# Fitting a nanobody to a FadR family regulator

The site on this FadR family transcriptional regulator from Actinomycetes posed a problem of mixed chemistry. Its helices and loops placed leucines, a proline and a phenylalanine among charged and polar residues, so a binder had to cover greasy surface while accommodating the polar groups beside it. All structures and binding effects described here were predicted by computation, and none was measured in a laboratory.

Target sequence: MSAQQTGDGVRMPFPAGDTSPFQRTSAVSAVARRLLAELTSGGFASGTRLPAERELAATLQVSRSTLREAMAALDLLGIIEIRPGSGSYLRQPSTELLSQALQWGLMLGEPGTQDLVEIREHLEVLAARLAADRADAAGLDRLGAIVARMRTAGSVETFVQADLDFHLEVAALAGNTVLADLLRGVRSLLLAWFDRTLRVEGTMAATLREHEAVHEAIRDGDPDRAERSMQALMDAADLRLAESLGSG

Starting nanobody: QVQLQESGGGLVQAGGSLRLSCAASGRTSSIKAMGWFRQAPGKEREFVAAIKLSGGSTYDADSVKGRFAISRDNAKNTVYLQMNSLKPEDTAVYYCAAAREDLNPYLIIWYVYWGQGTQVTVSS

The two are predicted to dock like this:
Amino acid sequence: MSAQQTGDGVRMPFPAGDTSPFQRTSAVSAVARRLLAELTSGGFASGTRLPAERELAATLQVSRSTLREAMAALDLLGIIEIRPGSGSYLRQPSTELLSQALQWGLMLGEPGTQDLVEIREHLEVLAARLAADRADAAGLDRLGAIVARMRTAGSVETFVQADLDFHLEVAALAGNTVLADLLRGVRSLLLAWFDRTLRVEGTMAATLREHEAVHEAIRDGDPDRAERSMQALMDAADLRLAESLGSG
Amino acid sequence: QVQLQESGGGLVQAGGSLRLSCAASGRTSSIKAMGWFRQAPGKEREFVAAIKLSGGSTYDADSVKGRFAISRDNAKNTVYLQMNSLKPEDTAVYYCAAAREDLNPYLIIWYVYWGQGTQVTVSS
Repeated sequence: MSAQQTGDGVRMPFPAGDTSPFQRTSAVSAVARRLLAELTSGGFASGTRLPAERELAATLQVSRSTLREAMAALDLLGIIEIRPGSGSYLRQPSTELLSQALQWGLMLGEPGTQDLVEIREHLEVLAARLAADRADAAGLDRLGAIVARMRTAGSVETFVQADLDFHLEVAALAGNTVLADLLRGVRSLLLAWFDRTLRVEGTMAATLREHEAVHEAIRDGDPDRAERSMQALMDAADLRLAESLGSG
Repeated sequence: QVQLQESGGGLVQAGGSLRLSCAASGRTSSIKAMGWFRQAPGKEREFVAAIKLSGGSTYDADSVKGRFAISRDNAKNTVYLQMNSLKPEDTAVYYCAAAREDLNPYLIIWYVYWGQGTQVTVSS
């Protein structure tokens, strides 16, 4: 790779010793995409150790700094794990990549917030329906215990944690590991989201009643009612979020 | 700590044959696979053929299947690429490469030792 990678000094008033920041970002993205394609095409086991950074840079004919930045991006996305002093390791290909991308997009802000909420709703509604068909007695007991924690919560923080645990448990009781993985990833997005919108007084009692309706439907083994109750819960949450964001 | 030396390149007419050799020296006990890649001007290195050293399984790119054959000399840590029915599009610098893993011999990222390359030119 050449330090004069581009003649694109037109946006930089100062001489650069290598590519401009914009050009380097493009090279990093190209390397990251190349590595992603290679790593996802091979069916490698989680924990497979990658060649050293220096070796990979030479093999791919890129600078060490460019490769390091590409590897850091893959680490952030959860595709690899960089262990300082030990090397870089492949993480298991799973729906975790999708959930990390969703989390990253929400943290960087709008314009995808309403689209993300929409898809989350469909997944939660499906999870409730499946849970009503598939939950066992132990799972129903765990879900009931979570609702009791919501009912007796002494703070917004403990209520929110129980709320998130409720949705995670419903996803687990749905008996579909892909669905559970996707919704587990959304859990951290829900915490950031609630942190922006929480603190509306009176909301916890209404939210509790909405969760109780879902729990009752699942306990009764009624998939149609579980679906409708979760949809109502999601609709109510959407209204609260929209009012928090200026009714927009 | 592993050195790879290619030989056997040159100019040949279309339809002809060449045999490339690659000798490995140094700490060769760490090598689990050896292979050939090629690079035409302005293009990325592309996979040609590979052999796993512990089982002798061979792998080749679709573009050379039936025309190229990789083989090895166990006693000498040497691999060969027999290239038959050569075409002008086979013109490239051919690189020998070696990997410490044999997880997927098609994938360039596992090859960490490289030779300096040998030119193969196929005239029409």

Residues are numbered sequentially along each chain, without an antibody numbering scheme.

At the start, the nanobody's CDR3 loop supplied most of the contacts. Its hydrophobic residues covered a target patch that included Leu39, Phe44, Leu50, Pro51 and Leu56, while the framework reached the target's Arg34, Thr59 and Gln61. Each candidate was compared with its parent, the best design up to that point.

## CDR3 against the target's helices

Swapping in Arg100→His left the nanobody a weaker binder in the prediction, and the parent was kept. Arg100 had formed a salt bridge with the target's Glu55, whereas the candidate could not be placed with confidence. Histidine is shorter and mostly uncharged at neutral pH, so it was probably a poor partner for that carboxylate.

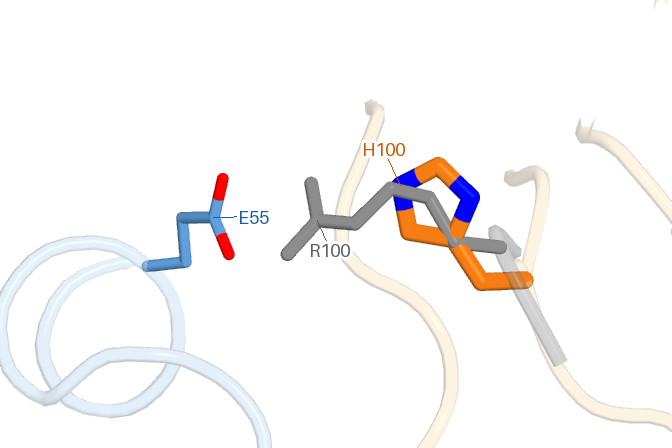
Arg100→His near Glu55, with the old side chain in gray, the new one in orange and target residues in blue. The close-ups each come from a single predicted structure, whose polar contacts are dashed; the description keeps to bonds found in a majority of the models.

The predicted change in binding for Ile108→Asn with Ile109→Val was a large decrease. Ile108 had rested against the target's Thr59, and Ile109 against Glu38, Leu39 and Leu56. The rejected candidate had no reliable binding position. Both mutations removed nonpolar surface, a plausible cost, but their effects could not be separated.

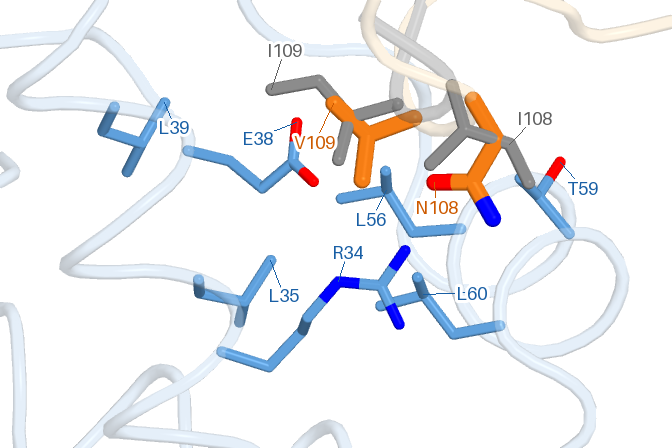
Ile108→Asn and Ile109→Val laid onto the parent's pose, with target residues including Glu38, Leu39, Leu56 and Thr59.

## CDR3 around the target's Phe44 and Thr59

Adding Asn104→Gly was expected to make binding tighter, and this candidate became the parent. Asn104 had leaned on the target's Phe44, which glycine only grazed, but the nanobody's Ile108 gained a backbone hydrogen bond to the target's Glu38. Glycine permits backbone angles that other residues resist, and it may have let the loop settle more comfortably.

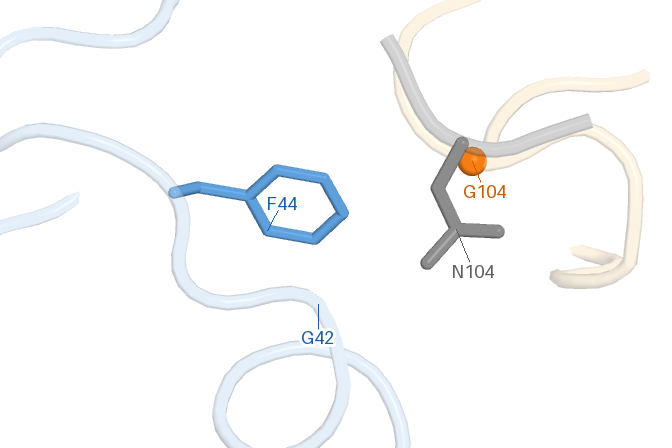
Asn104→Gly beside the target's Gly42 and Phe44.

Once Leu107→His and Ile109→Val were introduced, the modelled interaction weakened sharply, so neither was kept. Leu107 had lain against the target's Glu38 and Phe44, and Ile109 against Glu38 and two leucines. No dependable pose emerged for the candidate. Valine at 109 had now appeared in two large losses, which cast suspicion on it, although it was never tried alone.

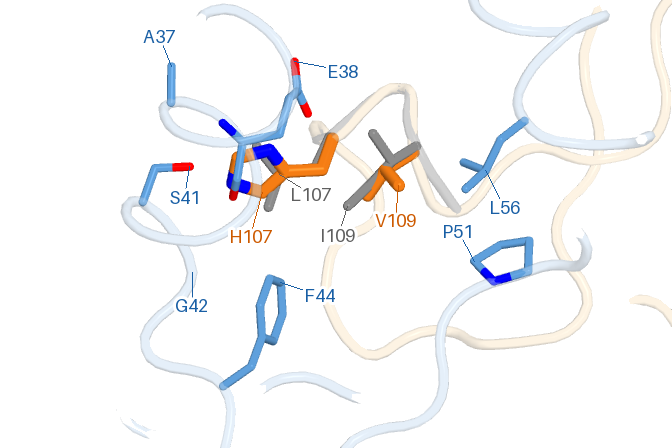
Leu107→His and Ile109→Val laid onto the parent's pose, with target residues including Glu38, Ser41, Phe44 and Leu56.

Tyr111→Trp was, by prediction, a heavy loss for binding and was discarded. Tyr111 had hydrogen-bonded to the target's Thr59 through its backbone, which tryptophan could also do in principle, yet the candidate's placement was uncertain. The contacts did not explain this result. The larger ring may have disturbed the loop's own shape.

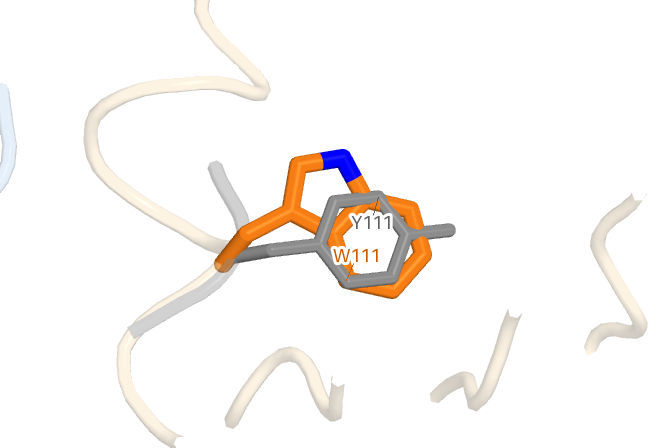
Tyr111→Trp laid onto the parent's pose, with no target residue close enough to be drawn.

With Ser29→Asp and Leu103→Tyr swapped in, the nanobody ended up a stronger predicted binder, and both were carried forward. Position 29, in CDR1, made no lasting target contact before or after. Leu103 had touched only the target's Phe44, while tyrosine reached Thr48 too, and the nanobody's Leu107 gained contact with the target's Ser41. The broad aromatic ring offered the likelier explanation, though the pairing left the credit unassigned.

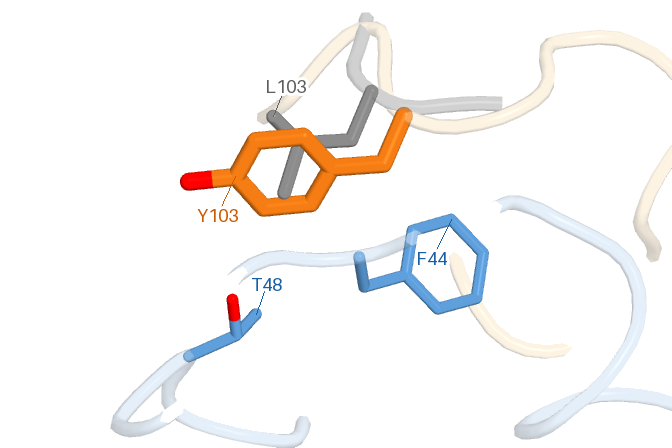
Leu103→Tyr with the target's Phe44 and Thr48.

For Tyr103→Asn with Tyr106→Asp, computed binding fell steeply, and the parent stayed. Tyr103 had covered the target's Phe44 and Thr48, while Tyr106 had only brushed Ser41 and Gly42. The candidate found no convincing fit. Exchanging two rings for short polar groups could have cost both packing and loop structure, and the new negative charge may have added to the penalty.

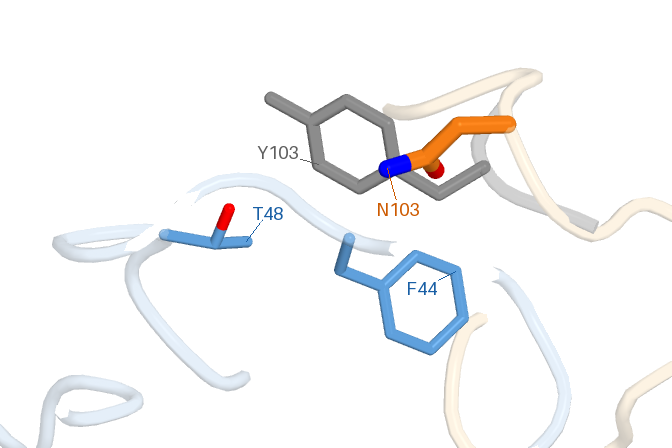
Tyr103→Asn laid onto the parent's pose, with the target's Phe44 and Thr48.

Adding Leu107→Val made the modelled binding tighter, giving a new parent. Valine kept leucine's contacts with the target's Glu38 and Phe44 but gave up Ser41. Next door, the nanobody's Ile108 traded its backbone hydrogen bond to Glu38 for packing against that residue. A compact, still nonpolar side chain apparently suited this spot, and the hydrogen bond gained earlier proved dispensable.

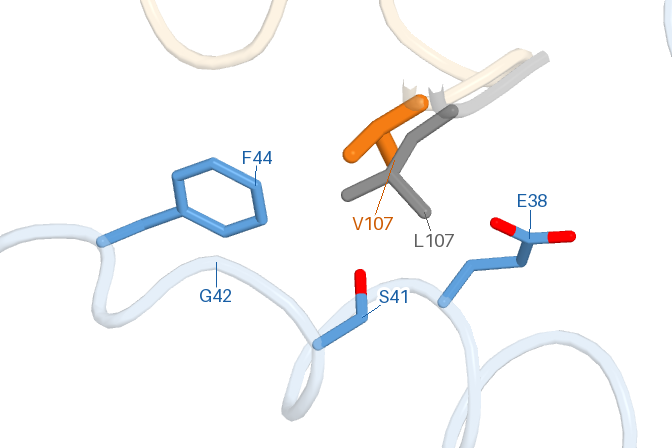
Leu107→Val among the target's Glu38, Ser41, Gly42 and Phe44.

## Across the three CDR loops

When Ser57→Gly was introduced in CDR2, the predicted interaction persisted essentially unaltered, and serine was retained. Neither residue engaged the target consistently, so removing the side chain took nothing evident from the interface.

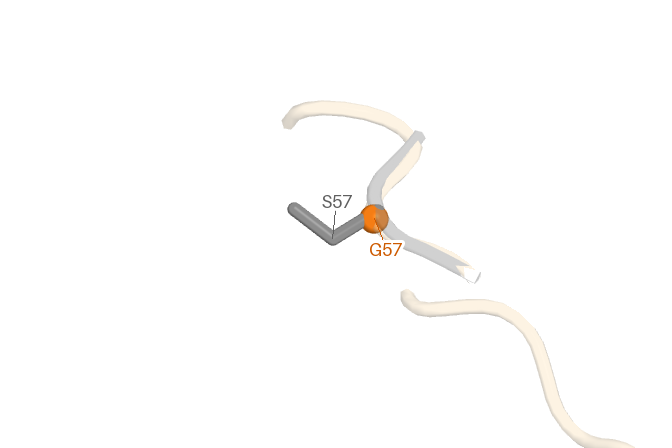
Ser57→Gly with the parent laid onto the candidate's pose, and no target residue close enough to be drawn.

Arg100→Lys came out as a predicted loss for binding and was not adopted. Lysine preserved the salt bridge to the target's Glu55, so the contacts alone did not account for the drop. Arginine's flat guanidinium group can offer a carboxylate two well-aligned hydrogen bonds, which may explain why it outperformed both lysine and histidine.

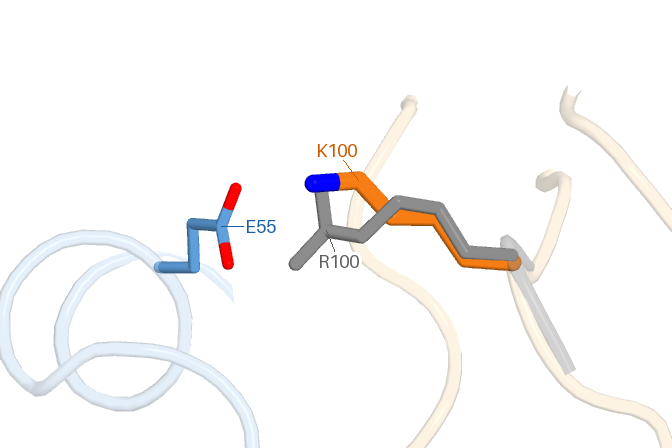
Arg100→Lys with the target's Glu55.

Swapping in Gly104→Glu produced a far weaker binder in the calculation, so glycine stayed. Glycine had made only glancing contact with the target's Phe44, and the glutamate candidate had no trustworthy pose. Since asparagine had also fared worse than glycine, this position probably benefited from free space or backbone freedom.

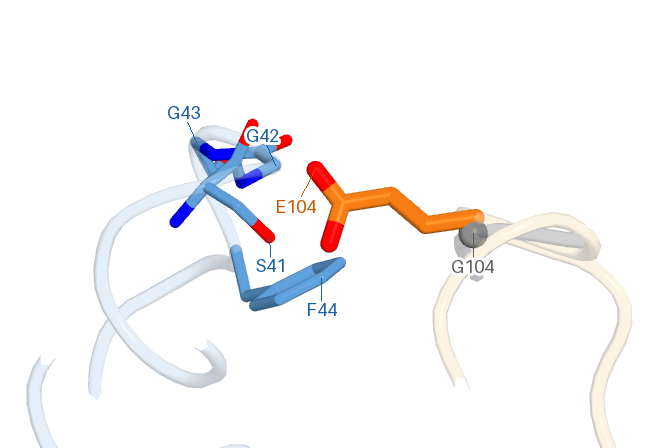
Gly104→Glu laid onto the parent's pose, beside target residues Ser41 through Phe44.

The computed change in binding for Ser30→Ile was negligible, and the parent was unchanged. This CDR1 position had no steady hold on the target with either residue, so the added hydrophobic surface apparently found nothing to cover.

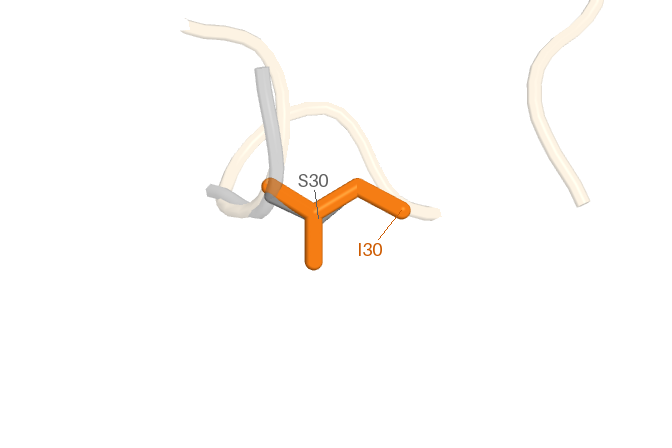
Ser30→Ile, with no target residue close enough to be drawn.

Adding Lys52→Arg was expected to leave binding about the same, and it was not carried forward. Neither side chain at this CDR2 position had a regular partner on the target. The lysine–arginine distinction seemed to matter little without one.

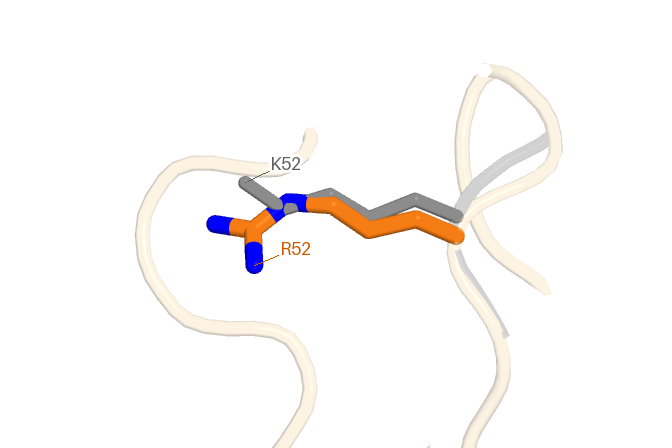
Lys52→Arg, with no target residue close enough to be drawn.

Once Tyr103→Leu and Val107→Asn were introduced, the predicted interaction weakened, and both were rejected. Leucine kept the target's Phe44 but lost Thr48. Asparagine still touched Phe44 and replaced valine's packing on the target's Glu38 with hydrogen bonds to that residue, including its backbone, and to Ser41. Such bonds must repay the cost of stripping water from polar groups, and here they may not have offset the lost packing. Either mutation could have caused the decline.

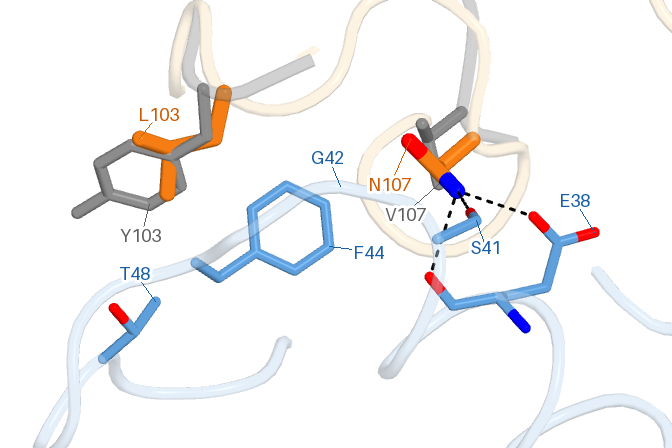
Tyr103→Leu and Val107→Asn, with target residues including Glu38, Ser41, Phe44 and Thr48.

## The whole interface

The best design carried Ser29→Asp, Leu103→Tyr, Asn104→Gly and Leu107→Val. It was predicted to bind far better than the starting nanobody, with a confidently modelled interface.

Final nanobody: QVQLQESGGGLVQAGGSLRLSCAASGRTDSIKAMGWFRQAPGKEREFVAAIKLSGGSTYDADSVKGRFAISRDNAKNTVYLQMNSLKPEDTAVYYCAAAREDYGPYVIIWYVYWGQGTQVTVSS

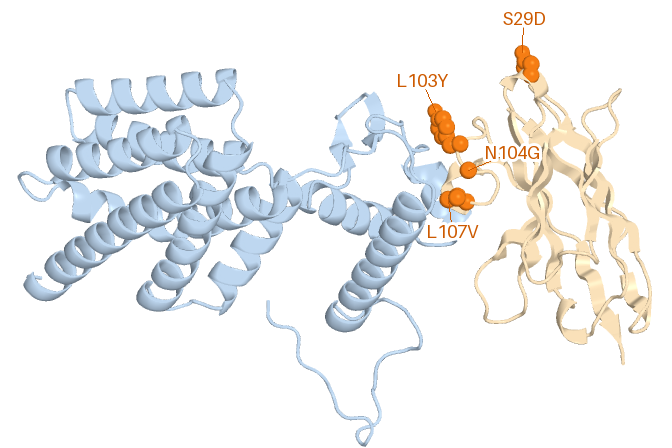
The final complex, with the target in pale blue, the nanobody in pale orange and side chains that differ from the start as orange spheres.

For this target, the predictions favored a largely hydrophobic CDR3 with a specific charged anchor, Arg100, paired with the target's Glu55. They preferred glycine at 104 and a small nonpolar valine at 107, and were consistent with an aromatic residue at 103 spanning the target's Phe44 and Thr48. They also supported keeping Tyr111 and the isoleucines at 108 and 109, although the isoleucines were only changed in paired mutations.

Other contacts were never varied, so their side-chain preferences remained untested. The nanobody's Trp110 covered the target's Phe44, Thr48, Leu50 and Pro51, and its Val112 met Pro51 and Glu55. In the framework, Glu44 paired with the target's Arg34, Gln39 and Arg45 contacted Gln61, and Arg45 and Trp114 hydrogen-bonded to Thr59.

The predictions argued against histidine or lysine at 100, glutamate at 104, tryptophan at 111, and combinations that put polar residues at 103, 107 or 108. Single mutations in CDR1 and CDR2 made little predicted difference, leaving the shape and packing of CDR3 as the most promising place to work.